# Fitting a nanobody to a Burkholderia acetyltransferase

A protein surface that mixes exposed backbone, greasy side chains and charges asks several things of a binder at once. Hydrophobic groups favor burial, but polar groups lose their water when covered and need new partners. This site, on a putative GCN5-like N-acetyltransferase from Burkholderia, posed that problem across strands, loops and helices.

The target sequence: MKTSGILICELRSSDHVTIALLLQQLGYRTTPALVLQKIEAMLPSPMDEITVASVREEVIGSISLHVLPLFHVAGSLGRITSMVVDERYRGNGVGNALIDAAEHWFRQVGCVRLEVTSGDHRQAAHPSTSAMVS

The starting nanobody: EVQLVESGGGLVQPGGSLRLSCAASGSRSGIRGMAWYRQAPGKGRELVAGIISKGITNYADSVKGRFTISRDNAKNTLYLQMNSLRPEDTAVYYCAFEQRYVGLPEPPTYWGQGTLVTVSS

Residues are numbered sequentially along each chain, without an antibody numbering scheme. All structures and outcomes here were computed, with each model judged at its interface, and none was measured. Each mutant was made from the current lead and compared with it.

## S27->D and I31->T

The first mutant carried two CDR1 swaps, S27->D and I31->T. S27 hydrogen-bonded to the target's R12 and E57, while I31 had no steady contact. The pair came out behind in the prediction and could not be placed reliably. Aspartate may have been repelled by E57, though neither swap was tested alone.

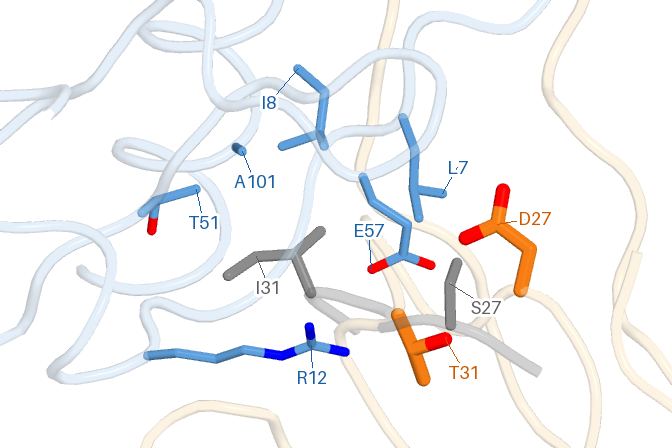
S27->D and I31->T overlaid on the earlier pose near target R12, T51 and E57, with old side chains gray, new ones orange and target residues blue. Dashes in these pictures mark polar contacts in a single prediction; the text counts only contacts that most of the models share.

## G30->S and R32->N

Also in CDR1, G30->S changed a residue that grazed the target's I8 and E10, and R32->N one that brushed its H104 and Q108. The result was a predicted loss. The pose became uncertain, and such light original contacts offered no explanation.

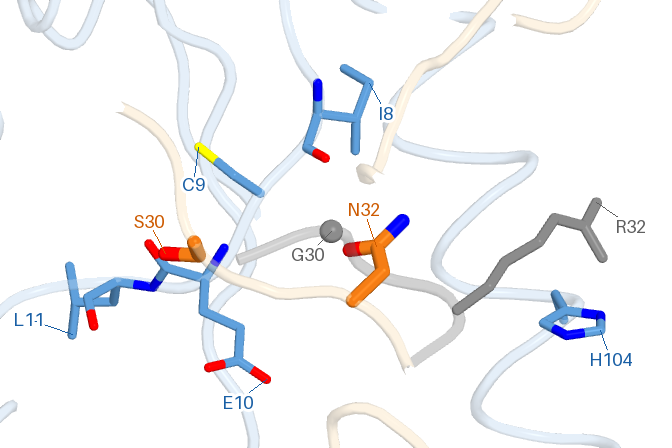
G30->S and R32->N overlaid on the earlier pose beside target I8, E10 and H104.

## Q99->F

In CDR3, Q99 rested against the target's L7. With Q99->F, the modelled interaction got much weaker. Phenylalanine is ordinarily a reasonable neighbor for leucine, but no dependable pose emerged to show what had gone amiss in this setting.

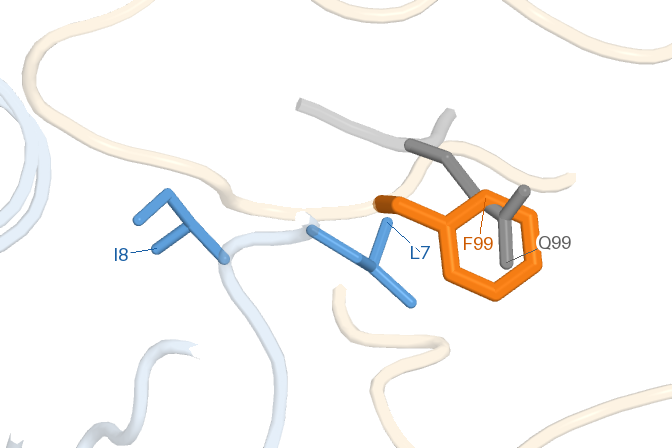
Q99->F overlaid on the earlier pose next to target L7 and I8.

## R28->M

R28 in CDR1 lay against the target's C9 and R12, hydrogen-bonded to the E10 backbone and formed a salt bridge with D15, although it also brought positive charge close to R12. R28->M was far inferior by the score, and its placement was unresolved. Methionine is long and flexible but lacks arginine's charged tip, suggesting that the polar bonds outweighed any repulsion from R12.

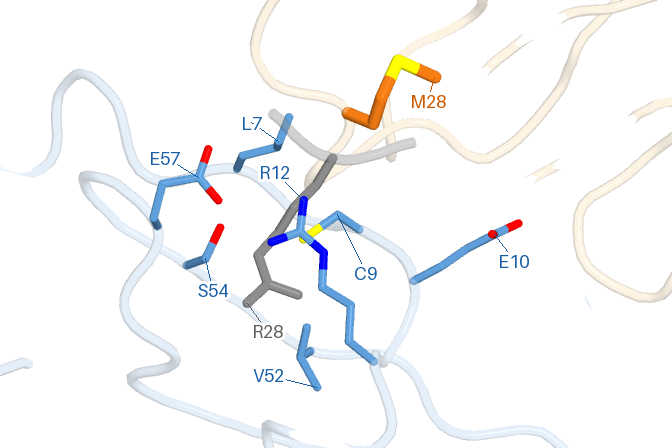
R28->M overlaid on the earlier pose among target C9, E10, R12 and E57.

## R32->H

R32->H changed only the CDR1 arginine that skimmed the target's H104 and Q108. This mutant fell behind in the prediction. It had no trustworthy pose, and the contacts did not reveal why.

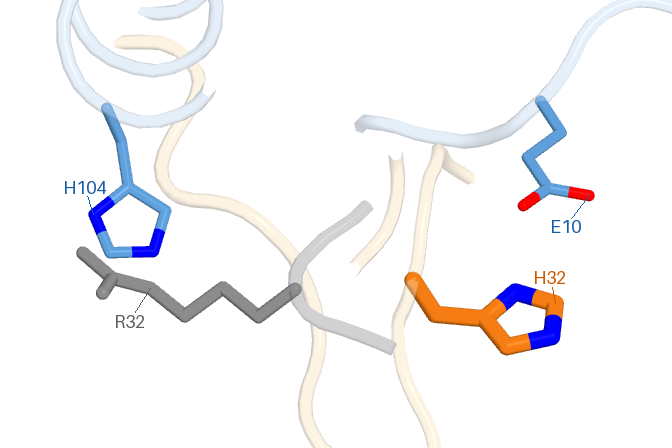
R32->H overlaid on the earlier pose near target E10 and H104.

## S53->F

S53 in CDR2 hydrogen-bonded to the target's E49 and W105. S53->F brought a predicted gain and became the current lead.

The new ring lay against target E49, H104 and W105. Covering those broad side chains probably repaid the loss of serine's hydrogen bonds. Elsewhere, binder I31 picked up target C9, while binder S27 lost its hydrogen bonds and K54 its contact with target P46.

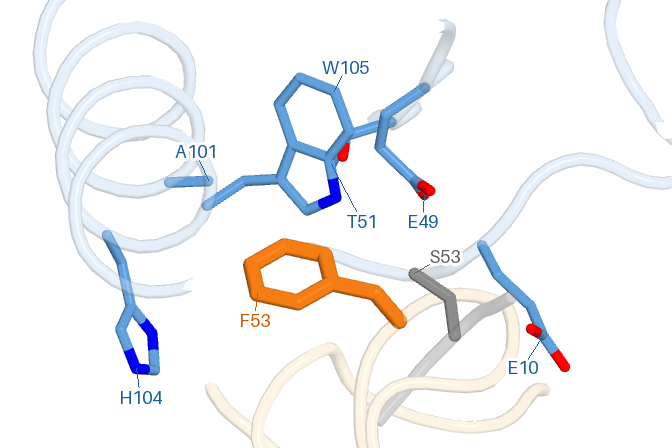
S53->F beside target E49, H104 and W105.

## G26->N, K54->L and Y101->F

This mutant combined G26->N, K54->L and Y101->F, one in each CDR. G26 grazed the target's E57, and Y101 leaned on its G5 and L7. K54 touched target E49 and hydrogen-bonded to the backbone of M42, L43, S45 and D48.

The predicted loss was large, with no reliable pose. The K54 swap was the likeliest cause, since leucine cannot donate side-chain hydrogen bonds to backbone carbonyls, but it was not isolated.

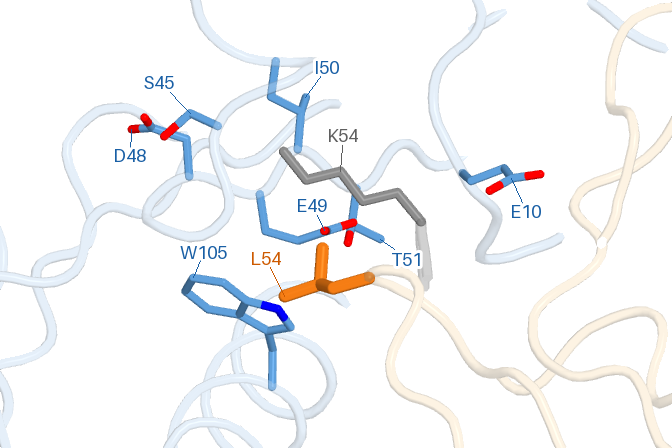
K54->L overlaid on the earlier pose near target S45, D48 and E49.

## R100->K and Y101->V

R100->K and Y101->V altered neighbors in CDR3. R100 paired backbone to backbone with the target's I8, and Y101 covered target G5 and L7. The mutant came out about level in the prediction, so the current lead stayed.

K100 kept the backbone bond and also rested on I8, whereas V101 only skimmed target G5, I6 and L7. The backbone pairing may have mattered more than either side chain, or small effects may have cancelled.

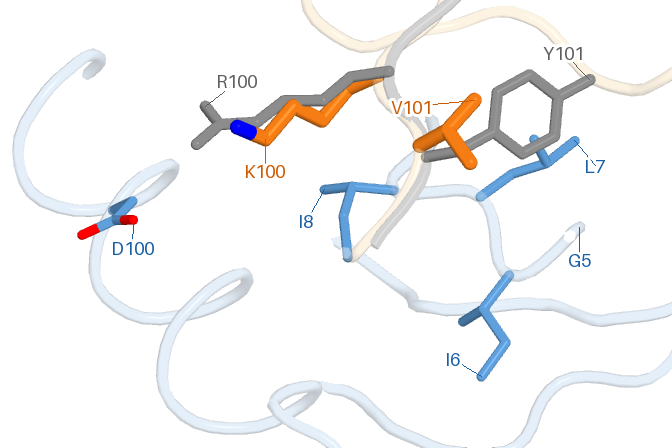
R100->K and Y101->V along target G5, I6, L7 and I8.

## R28->I and I56->L

R28->I replaced the arginine bonded to the target's E10 and D15, which now also touched E57. Alongside it, I56->L changed a CDR2 residue lying against target Q108. The modelled interaction weakened sharply, and the pose was left in doubt. Isoleucine, like methionine, could not supply arginine's polar bonds, a likelier cause than the conservative swap at 56.

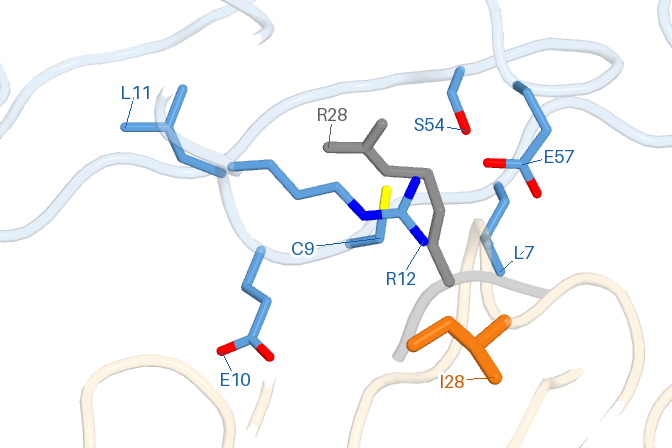
R28->I overlaid on the earlier pose near target C9, E10, R12 and E57.

## R32->F, R100->K and P108->R

R32->F in CDR1 was joined by R100->K and P108->R in CDR3. Binder R32 and P108 had no steady target contact, and R100 held the backbone bond to target I8. The combination was superior by the score, and all three swaps were carried forward.

F32 settled against the target's H104, K100 preserved the backbone bond, and R108 found no consistent partner. The new aromatic contact was a plausible source of the gain, though the credit could not be divided.

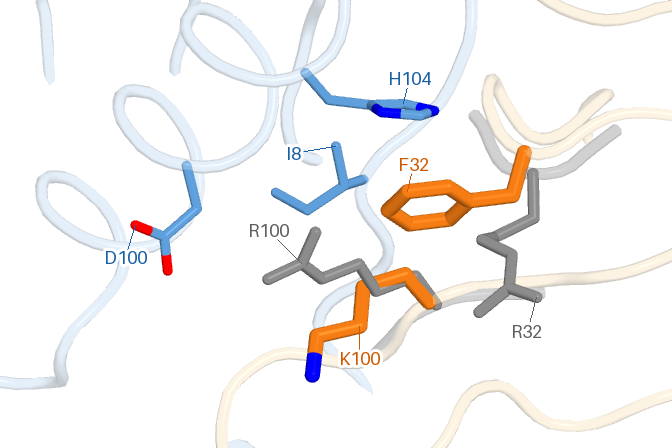
R32->F and R100->K near target I8, D100 and H104.

## G30->P and Q99->F

G30->P was paired with Q99->F. G30 lightly touched the target's I8, C9 and E10, and Q99 still rested on its L7. The modelled interaction got stronger, making this the current lead.

F99 lay on L7, while P30 had no steady contact. Binder S27 regained its hydrogen bond to target E57, and R28 stopped lying against that residue. Q99->F alone had brought a large predicted loss in the starting design, so its effect apparently depended on context. Proline may have stiffened CDR1 helpfully, or the swaps adopted in between may have accommodated the ring.

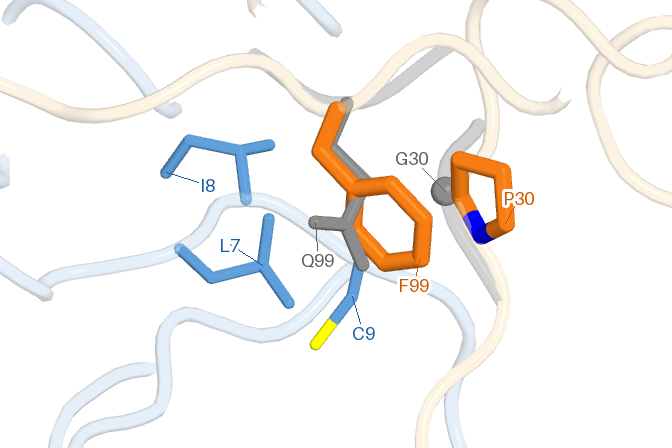
G30->P and Q99->F beside target L7, I8 and C9.

## F32->H and F99->I

F32->H and F99->I revisited two rings: F32 touched the target's I8, A101 and H104, and F99 touched its L7. This mutant came out ahead in the prediction and took over as the current lead.

H32 kept only the I8 contact, and I99 stayed on L7. The binder's framework residue N73 now met target E10 and hydrogen-bonded to the L11 backbone. Meanwhile, binder S27 and R28 lost polar bonds to target E57, and V102 lost contact with I8. Smaller side chains may have let the nanobody settle differently. Histidine at 32 had been a predicted loss in the starting design, so it could not be called helpful in general.

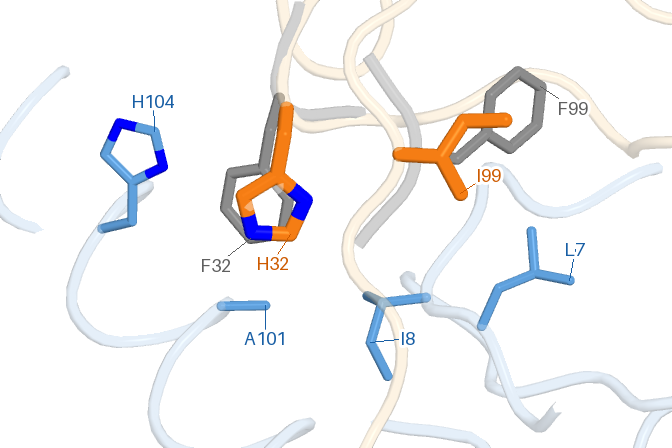
F32->H and F99->I near target L7, I8, A101 and H104.

## R28->A, F53->D and I56->V

Next came R28->A, F53->D and I56->V. R28 was bonded to the target's E10 and D15, F53 covered its E49, H104 and W105, and I56 grazed its W105, Q108 and V109. The mutant fell far behind in the prediction and had no credible placement. Removing arginine's bonds and putting an acid beside E49 could each have hurt.

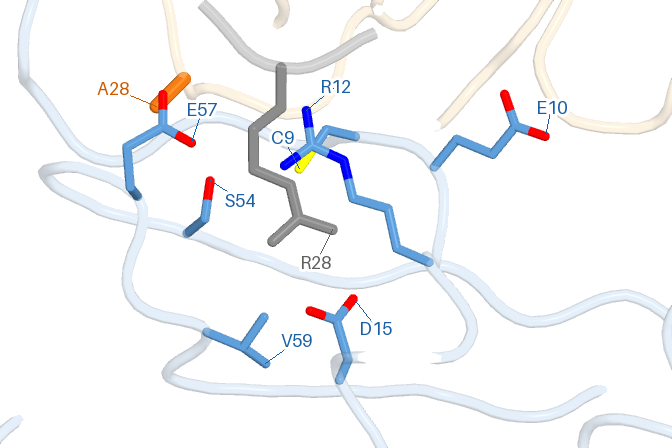
R28->A overlaid on the earlier pose near target E10, R12 and D15.

## R28->L and F53->H

R28->L and F53->H again changed the arginine reaching target D15 and the ring against target E49, H104 and W105. A large predicted loss followed.

The pose shifted, leaving L28 without a steady contact. H53 hydrogen-bonded to target E10 and E49 but left H104 and W105, and binder N73 lost its contacts. Histidine's new bonds apparently could not make up for what had gone.

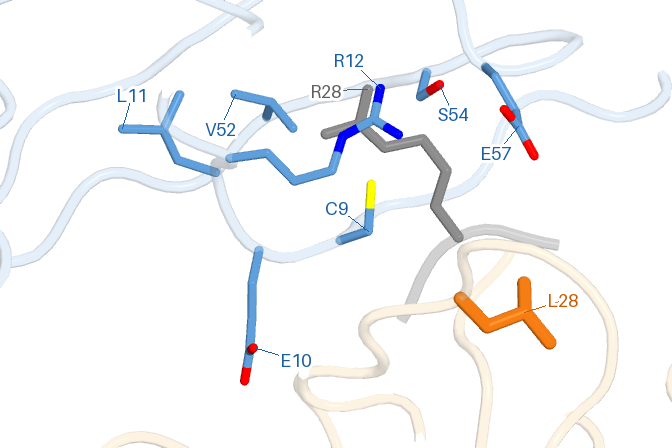
R28->L near target C9, E10, R12 and E57.

## R28->F and R108->L

R28->F put a ring in place of the arginine bonded to target E10 and D15, while R108->L changed a binder residue with no steady contact. By the score, the pair was much inferior.

F28 lay on the target's L7, away from arginine's partners, and L108 brushed target T3. Binder S27, S29 and V102 gained contacts, while H32 and N73 lost theirs. Once more, hydrophobic contact seemed a poor substitute for arginine's polar bonds.

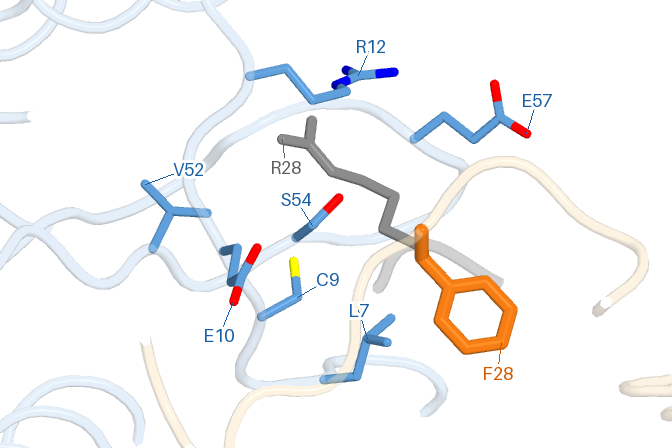
R28->F among target L7, C9, E10 and R12.

## S27->T, F53->Y and R108->E

This mutant carried S27->T, F53->Y and R108->E. S27 skimmed the target's L7 and E57, F53 lay against its E49, H104 and W105, and R108 had no steady partner. The modelled interaction got weaker, and the current lead stayed.

Y53 kept the ring contacts and added hydrogen bonds to target H104 and the W105 backbone. T27 remained peripheral, and E108 made no steady contact. Binder V102 regained target I8, but H32 lost it, K54 lost target E49, and N73 no longer rested on E10. Those losses may have outweighed the new bonds, though no single swap could be blamed.

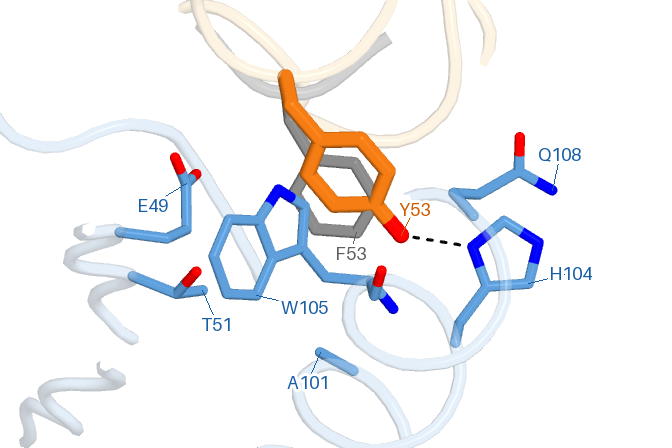
F53->Y beside target E49, H104 and W105.

## The final design

The best design came from the F32->H and F99->I mutant. Relative to the start, it carried G30->P, R32->H, S53->F, Q99->I, R100->K and P108->R. It came out far ahead of the start in the prediction, with a confidently modelled interface.

Its sequence: EVQLVESGGGLVQPGGSLRLSCAASGSRSPIHGMAWYRQAPGKGRELVAGIIFKGITNYADSVKGRFTISRDNAKNTLYLQMNSLRPEDTAVYYCAFEIKYVGLPEPRTYWGQGTLVTVSS

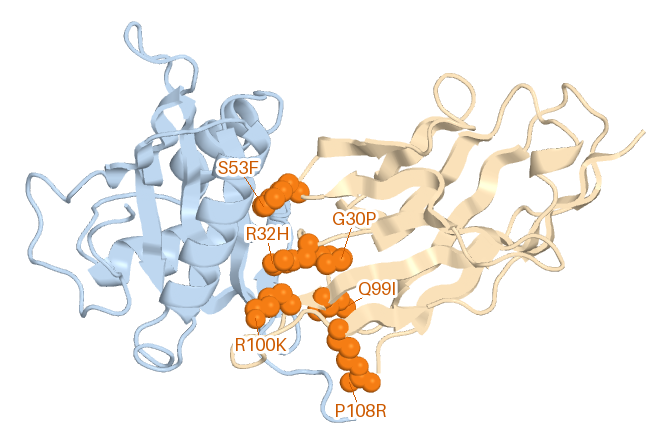
The final complex, with the target pale blue, the binder pale orange and the side chains that differ from the start as orange spheres.

## What this target wants

The predictions favor arginine at binder position 28, reaching the target's D15 and E10 backbone, and phenylalanine at 53, against its E49, H104 and W105. Both have support from single swaps. Lysine at 54 suits the target backbone at M42, L43, S45 and D48, although that evidence is less direct.

The modelled interface also rests on backbone pairing, from binder S29, K100 and V102 to target E10, I8 and I6, respectively. Binder I31, I99, Y101 and V102 supply hydrophobic contact, while framework R71 and N73 engage target E10. Positions 32 and 99 depend on context, with histidine and isoleucine favored together in the final design.

The predictions argue most strongly against a nonpolar residue at 28. More tentatively, since these swaps came in groups, they disfavor leucine at 54 and acids at 27 or 53, beside the target's glutamates.